User: The target is an acyl dehydratase from unclassified Halobacteriales, possibly just one domain of it.

Target sequence: MTVSYDDLSVGWTETYGPVEMDREAMIAFAEQFDPQPMHLDPAAAREKGYDDVFASGLYTVATAMRLLVEQFLNDSTNLGGLGMDELRWHAPVYPGESLSVTHEVTAMRVSESDDSRGIVTREIEVTGDGTPVCSWTVSILMER

Starting minibinder: SPLRRQPMALTIRGHESDADGNSARISADLSAEIVRDLETGEVVVTIDERIEAVGNSAELVRKLLRIVADHAERWRERVARAA

The two are predicted to dock like this:
């Protein structure tokens, strides 16, 4: 079953997960895309006041995005995202933490130029072991 | 331990209203645990589901139940694929 614009409403909230943050996967991502020593080497991270290596913020977003894709976007009439607003990282994410992602529909409007589709604005919150670690706002186009 | 445990969950909170001022809300709490015995290959899947819709319009309650039933079906399929 495919979720359309017309199946959603403001205040609709879904939570997915958990997904465990794997140490090796975190480091591999950082090696390729965010090779700061604090994401790669526990001693370097501890010198900066962290308990251990911790995930690149981009890896946290990518991990959350995978959940949103697999559990919502691919089963919807999504036509694409319009951007990310107010991306914030609230806490470091350490190996072994379990991530969950919540999205809430905060606004909806039918497209002025094409009434067969609409814009759905969603707030995303990522929690690690029950604590907020990352958030952003995203609008997507959806068929009705 | 030769047992690998994989929890899965889906939580939904939704609300609908109509032009006449009627409203309904729904909450769904679905959880599963997949337990694999890595030595024998045995798999045990436990699923718990609680779904509650409340409202003053039977039509809005039915709409919310239909949407969540579709989500629950897709989620159960995802649990099965993970096993």
């Amino acid at each position: 079953m495919t979720v359309s614009y017309d199946d959603l409403s403001v205040g609709w909230t879904e939570t997915y997960g958990p997904v465990e943050m794997d140490r090796e996967a975190m480091i591999a991502f950082a090696e390729q895309f965010d090779p700061q020593p604090m994401h790669l080497d526990p001693a370097a991270a501890r010198e900066k006041g962290y308990d251990d290596v911790f995930a690149s913020g981009l890896y946290t977003v990518a991990t959350a995005m995978r959940l949103l894709v697999e559990q919502f976007l691919n089963d919807s009439t999504n036509l694409g995202g319009l951007g990310m607003d107010e991306l914030r990282w609230h806490a470091p994410v350490y190996p072994g933490e379990s991530l969950s992602v919540t999205h809430e529909v905060t606004a909806m409007r039918v497209s002025e130029s094409d009434d067969s589709r609409g814009i759905v604005t969603r707030e995303i919150e990522v929690t690690g072991d029950g604590t907020p670690v990352c958030s952003w706002t995203v609008s997507i186009l959806m068929e009705r | 331990s030769p047992l690998r445990r994989q929890p899965m969950a889906l939580t939904i909170r939704g609300h609908e209203s109509d032009a006449d001022g009627n409203s309904a809300r729904i909450s769904a709490d679905l959880s599963a645990e997949i337990v694999r015995d890595l030595e024998t290959g045995e798999v045990v899947v436990t699923i718990d589901e609680r779904i509650e819709a409340v409202g003053n319009s039977a039509e809005l309650v039915r709409k919310l139940l239909r949407i969540v039933a579709d989500h629950a079906e897709r989620w159960r399929e995802r649990v099965a694929r993970a096993a």

Reply: All structures and binding outcomes here are computed predictions, not measurements.

User: The first mutant makes R13F, E16P, I67L and R74Y in the binder. R13 pairs backbones with target T13, E16 grazes target D7, L8 and S9, and I67 rests on target D7 and W12. R74 hydrogen-bonds to the target's M1 backbone and salt-bridges its D75. How does this look for binding?

Reply: Poor; predicted binding deteriorates sharply, and no reliable pose emerges. Tyrosine lacks the charge to pair with target D75, and proline may strain the binder's first strand, but neither can be singled out.

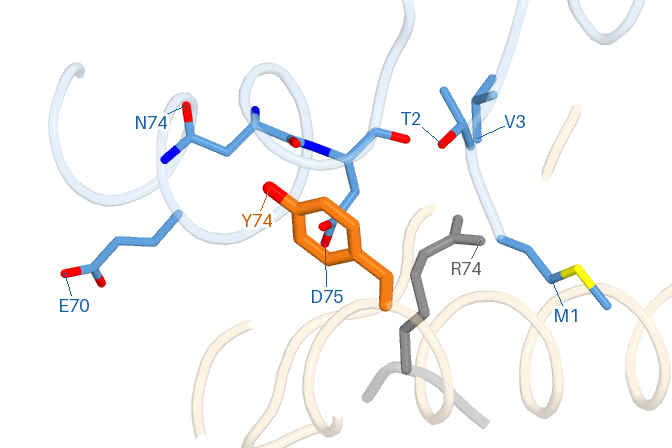
R74Y overlaid on the earlier pose near target M1 and D75, with the old side chain gray, the new one orange and target residues blue. Each close-up shows one of several predicted models, with close polar atoms joined by dashes; only those that persist from model to model count as bonds in the text.

User: Binder L10 lies against target Y16, and R74 still pairs with target D75. Would the L10D, R74Q variant bind better or worse than the working design?

Reply: Far worse, by prediction, with no dependable placement on the target. Aspartate is a poor strand former and puts charge beside an aromatic ring, while glutamine gives up the salt bridge. Either could contribute.

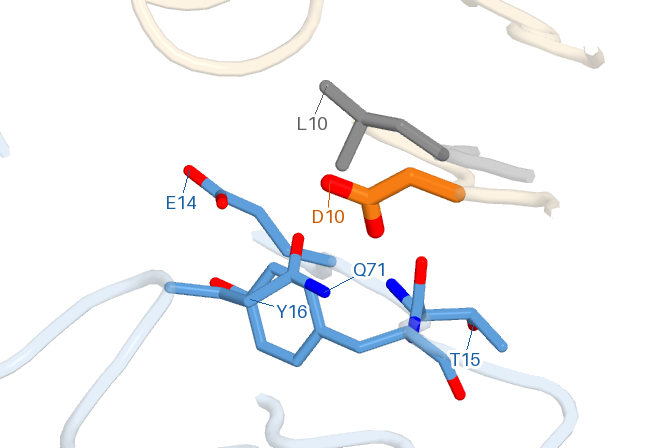
L10D overlaid on the earlier pose, near target E14, T15 and Y16.

User: Assume M8F, L10P, I12L and G14K are introduced along the binder's first strand. On the target, M8 brushes G17 and P18, L10 meets Y16, I12 sits against W12 and E14, and G14 skims W12. Is binding predicted to drop?

Reply: Yes, steeply, and the pose becomes uncertain. Proline has no backbone NH, so placing it mid-strand may disturb the edge that pairs with the target, though the other edits could also matter.

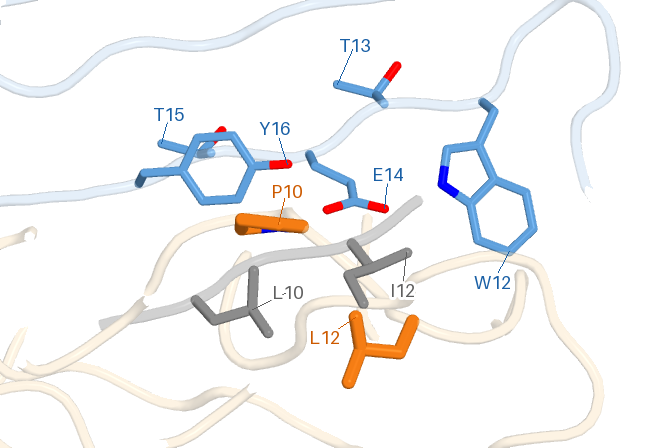
L10P and I12L overlaid on the earlier pose, along target W12 to Y16.

User: On the binder's helix, D70 touches target M1, while H71 touches target V3 and hydrogen-bonds to target E14. What's the binding outcome of D70F with H71A?

Reply: A large predicted improvement, so this becomes the working design. F70 spreads across target M1, T2, V3 and D75. A71 has no lasting contact, and binder R74 loses its hydrogen bond to target M1. The ring plausibly covers the target's N-terminal patch better than aspartate and removes a negative charge near an acidic surface, though the edits aren't separated here.

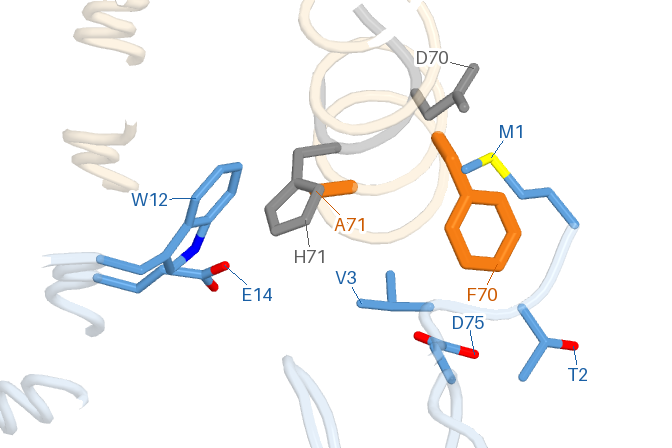
D70F and H71A near target M1, T2, V3, E14 and D75.

User: Neither S23, on the binder's second strand, nor A71 keeps steady contact with the target. How do S23T and A71R look for binding?

Reply: Promising: predicted binding improves, and both edits join the working design. R71 forms salt bridges with target E14 and D75, hydrogen-bonds to the target's Q71 backbone and lies against its V3 and F72. Binder R78 also gains a bridge to D75, while L64 slips off target W12. Since T23 stays out of contact, a long cation reaching those acids is the likelier cause.

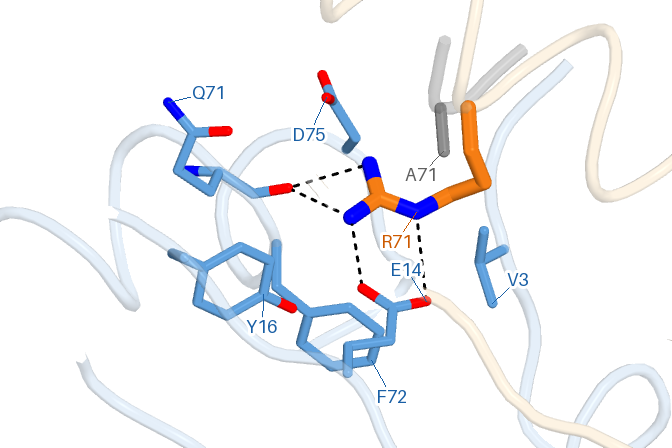
A71R among target V3, E14, Q71, F72 and D75.

User: Binder T11 and R13 pair backbones with target T15 and T13. Would the T11P, R13V variant bind better or worse than the working design?

Reply: Much worse, according to the prediction. Both positions keep a backbone hydrogen bond and now nestle against those threonines, and binder E16 gains a hydrogen bond to target S9. The contacts don't explain the loss. Proline may weaken the strand pairing, or removing arginine may reduce attraction to this acidic target.

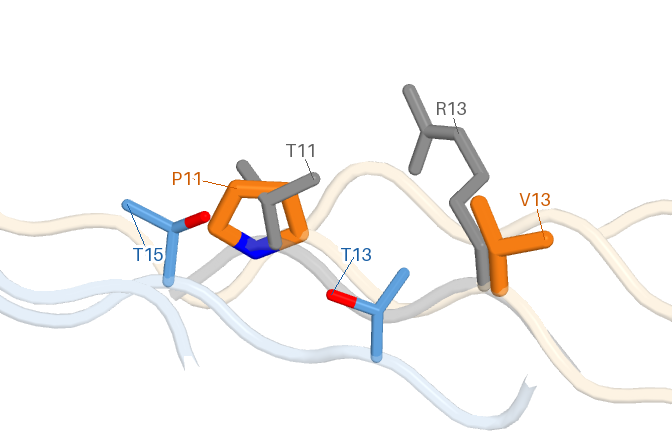
T11P and R13V opposite target T15 and T13.

User: Assume H15N, E42R, F70D and R71H are introduced. H15 hydrogen-bonds to target S9 and V10, and E42 has no steady partner. F70 covers the target's N-terminal patch, and R71 bridges its E14 and D75. Is binding predicted to drop?

Reply: Yes, heavily. N15 keeps the hydrogen bonding, R42 stays clear of the target, and binder L64 regains target W12. However, D70 reaches only target M1, and H71 retains target V3 and a hydrogen bond to E14 without any salt bridge. Returning 70 and 71 to their starting residues probably undoes the earlier gains.

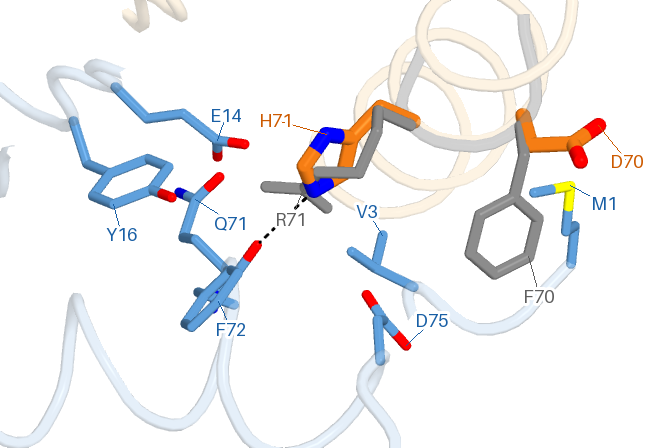
R71H and F70D near target M1, V3, E14 and D75.

User: S27, on the binder's second strand, and V61, on its helix, make no lasting target contact. What's the binding outcome of S27T with V61L?

Reply: A large predicted reduction. The new residues don't engage the target either, yet the pose shifts. Binder K63 loses its hydrogen bond to the target's D6 backbone, I67 leaves target D7, and F70 leaves target D75. The extra bulk may alter how the binder's helix sits against its own strands.

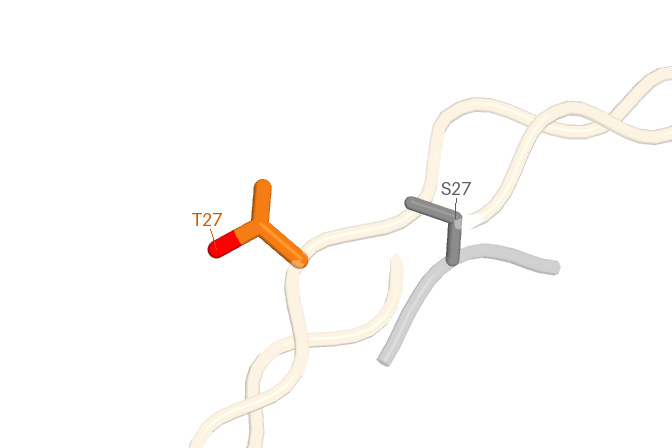
S27T with the old binder overlaid on the new pose, and no target residue near enough to draw.

User: Binder R13 pairs with target T13, G14 and L64 only graze target W12, and R74 bridges target D75. How do R13I, G14L, L64N and R74Q look for binding?

Reply: Poor; computed binding falls a long way. I13 keeps the backbone pairing and L14 settles against target W12, but N64 loses touch. Q74 hydrogen-bonds to the target's M1 backbone and stays beside D75 without a salt bridge. Binder R71 and R78 pick up contacts, while K63 and F70 shed some. Stripping arginines from the partner of an acidic target may outweigh the gains.

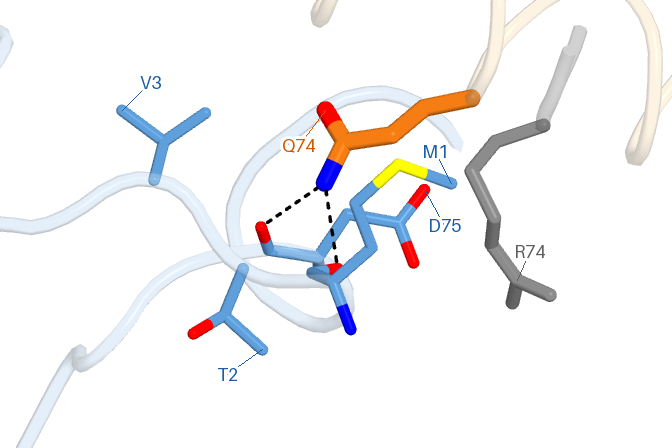
R74Q near target M1, T2, V3 and D75.

User: Binder R66 leans on target M1. R78 bridges target D75, touches target Q71 and hydrogen-bonds to the target's E70 backbone. Would the R66E, R78Y variant bind better or worse than the working design?

Reply: Neither; it is predicted to be about the same, and the working design stands. E66 only skims target M1, while Y78 lies against target E70 and Q71 and hydrogen-bonds to E70. Those contacts may offset the lost salt bridge. Evidently not every positive charge is needed.

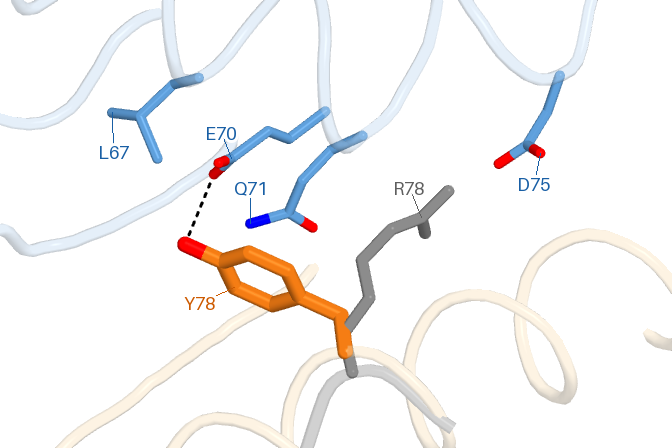
R78Y near target E70, Q71 and D75.

User: Assume A9L, I12L, G14N and R66L are introduced. On the target, A9 pairs backbones with G17, I12 rests on W12 and E14, G14 brushes W12, and R66 meets M1. Is binding predicted to drop?

Reply: Yes, sharply, leaving no trustworthy pose. Leucine may crowd position 9 or fit position 12 less well than the β-branched isoleucine. Both mutants containing I12L lack a reliable pose, but each carries other edits too.

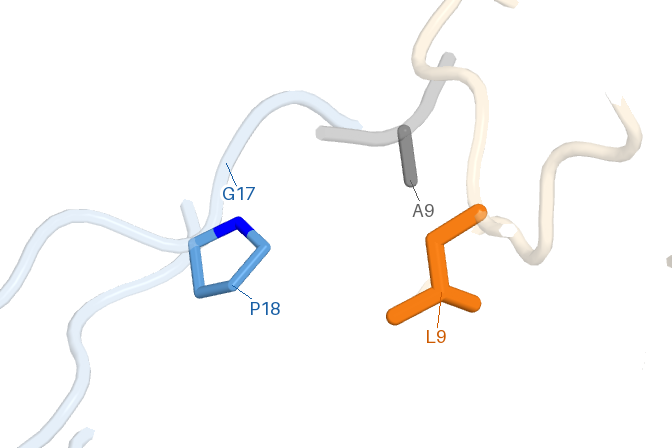
A9L overlaid on the earlier pose, beside target G17 and P18.

User: Binder H15 hydrogen-bonds to target S9 and V10, E16 grazes S9, and L38 sits in a loop without steady target contact. R71 bridges target E14 and D75. What's the binding outcome of H15P, E16A, L38A and R71K?

Reply: A predicted improvement, and all of them enter the working design. P15 keeps the backbone bond to target S9 and fits against G11, giving up the bond to V10. A16 still grazes S9, and A38 stays out of contact. K71 lets go of target D75 and F72 but keeps V3, the E14 salt bridge and the Q71 backbone bond. Binder L64 returns to target W12. Proline may steady the strand's end, and losing E16 may ease charge repulsion, but the credit can't be divided.

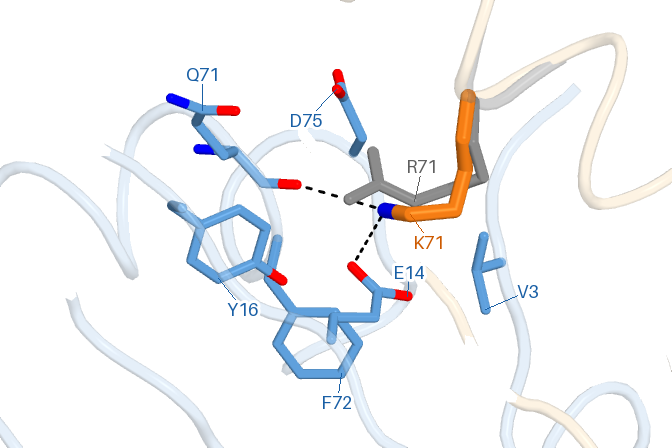
R71K near target V3, E14, Q71, F72 and D75.

User: Binder L10 lies on target Y16, and F70 spans target M1, T2, V3 and D75. How do L10G and F70L look for binding?

Reply: Poor; modelled binding deteriorates. G10 hardly reaches target T15 and Y16, and L70 keeps only target M1. Binder L64 loses target W12 and I67 loses M1, although R78 gains contact with target E70. Both edits shrink side chains that cover the target, which probably loosens the fit.

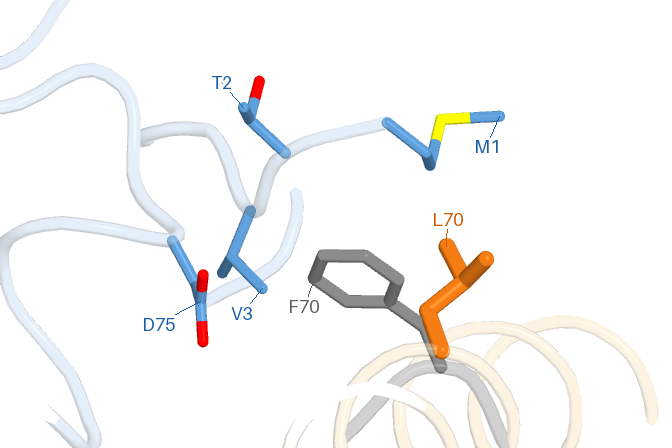
F70L near target M1, T2, V3 and D75.

User: Binder K63 hydrogen-bonds to the target's D6 backbone, and K71 engages target V3, E14 and Q71. Would the K63F, K71L variant bind better or worse than the working design?

Reply: Worse, as predicted binding declines. F63 rests against target D7, L71 keeps only target V3, and binder L64 loses target W12. Neither new side chain can donate a hydrogen bond or pair with an acid, which likely makes them poorer partners here.

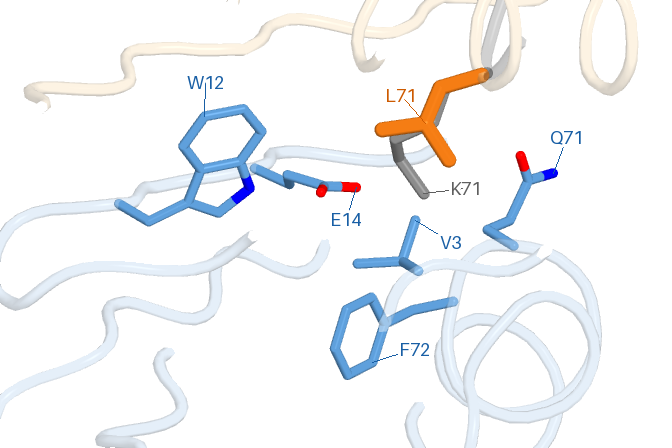
K71L near target V3, E14 and Q71.

User: Assume R13K and L64H are introduced, where R13 pairs backbones with target T13 and L64 sits against target W12. Is binding predicted to drop?

Reply: Yes, it is predicted to drop. Both contacts persist, though binder K71 comes away from target V3. The contacts say little about why; histidine may simply be too polar to match leucine beside tryptophan.

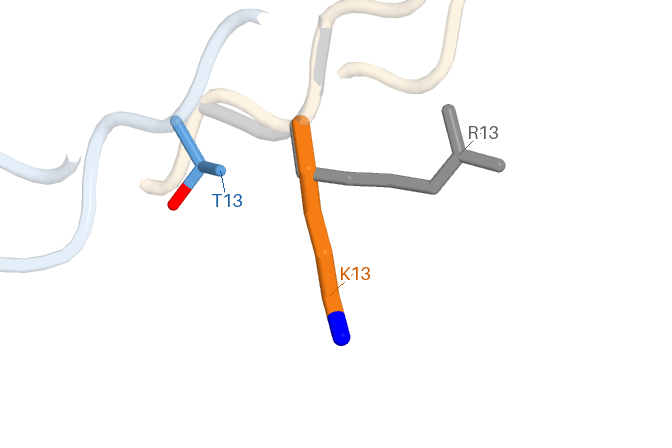
R13K opposite target T13.

User: Binder P15 meets target S9 and G11, R66 touches target M1, I67 lies against target M1, D7 and W12, and R74 bridges target D75. What's the binding outcome of P15Y, R66L, I67L and R74M?

Reply: A predicted reduction. Y15 adds contact with target W12 and L67 keeps isoleucine's partners, but L66 and M74 only brush target M1 and D75, respectively. Binder K63 loses its bond to target D6, and K71 sits less closely on target E14. The missing D75 salt bridge is a plausible cause, since every mutant replacing R74 fares worse, though always alongside other edits.

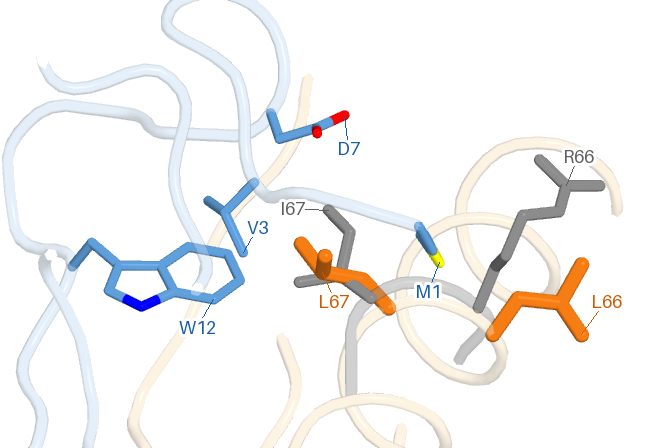
I67L and R66L near target M1, D7 and W12.

User: Binder I12 and I67 both touch target W12, with I12 also on E14 and I67 on M1 and D7. R13 pairs with target T13, and F70 covers the target's N-terminal patch. How do I12Q, R13K, I67N and F70W look for binding?

Reply: Poor; predicted binding deteriorates greatly. Q12 hydrogen-bonds to target E14 and K13 keeps its pairing, but Q12, N67 and L64 all leave target W12. W70 holds only target M1 and D75, while binder K63 loses target D6 and K71 loses V3. Polar replacements probably dismantle the hydrophobic cluster around W12, and tryptophan may be too bulky at 70.

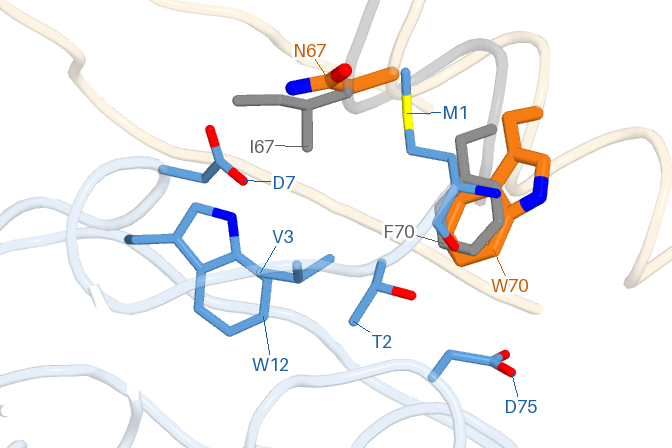
F70W and I67N near target M1, V3, W12 and D75.

User: Which design is best overall, and what does this target want?

Reply: The best carries H15P, E16A, S23T, L38A, D70F and H71K. It is predicted to bind far better than the starting design, with a confidently modelled interface.

Final sequence: SPLRRQPMALTIRGPASDADGNTARISADLSAEIVRDAETGEVVVTIDERIEAVGNSAELVRKLLRIVAFKAERWRERVARAA

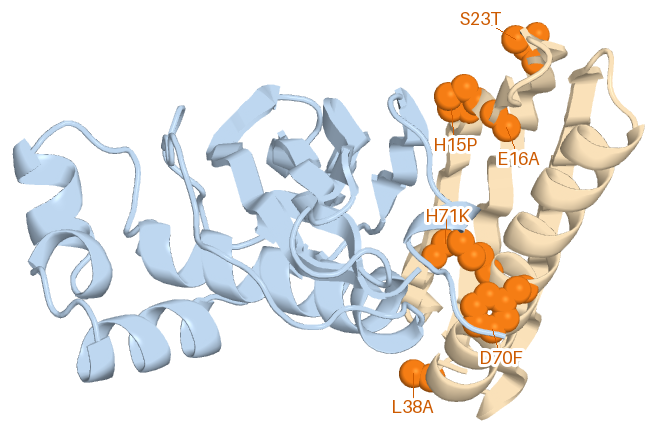
The final complex, with the target pale blue, the binder pale orange and side chains that differ from the start as orange spheres.

The predictions favor a binder strand whose positions 9, 11 and 13 pair backbones with target G17, T15 and T13. They favor hydrophobic side chains alongside: L10 on target Y16, and I12, L64 and I67 around target W12. On the helix, phenylalanine at 70 covers the target's N-terminus most fully, lysine or arginine at 71 pairs with target E14, R74 pairs with target D75, and K63 reaches the target's D6 backbone. Positions 66 and 78 appear more forgiving.

Because the edits come in groups, the cautions are inferences. The predictions disfavor proline within the pairing strand, though it is accepted at 15, as well as polar residues around target W12, loss of positive charge at 71 or 74, and added bulk at 27 and 61 that may shift the pose.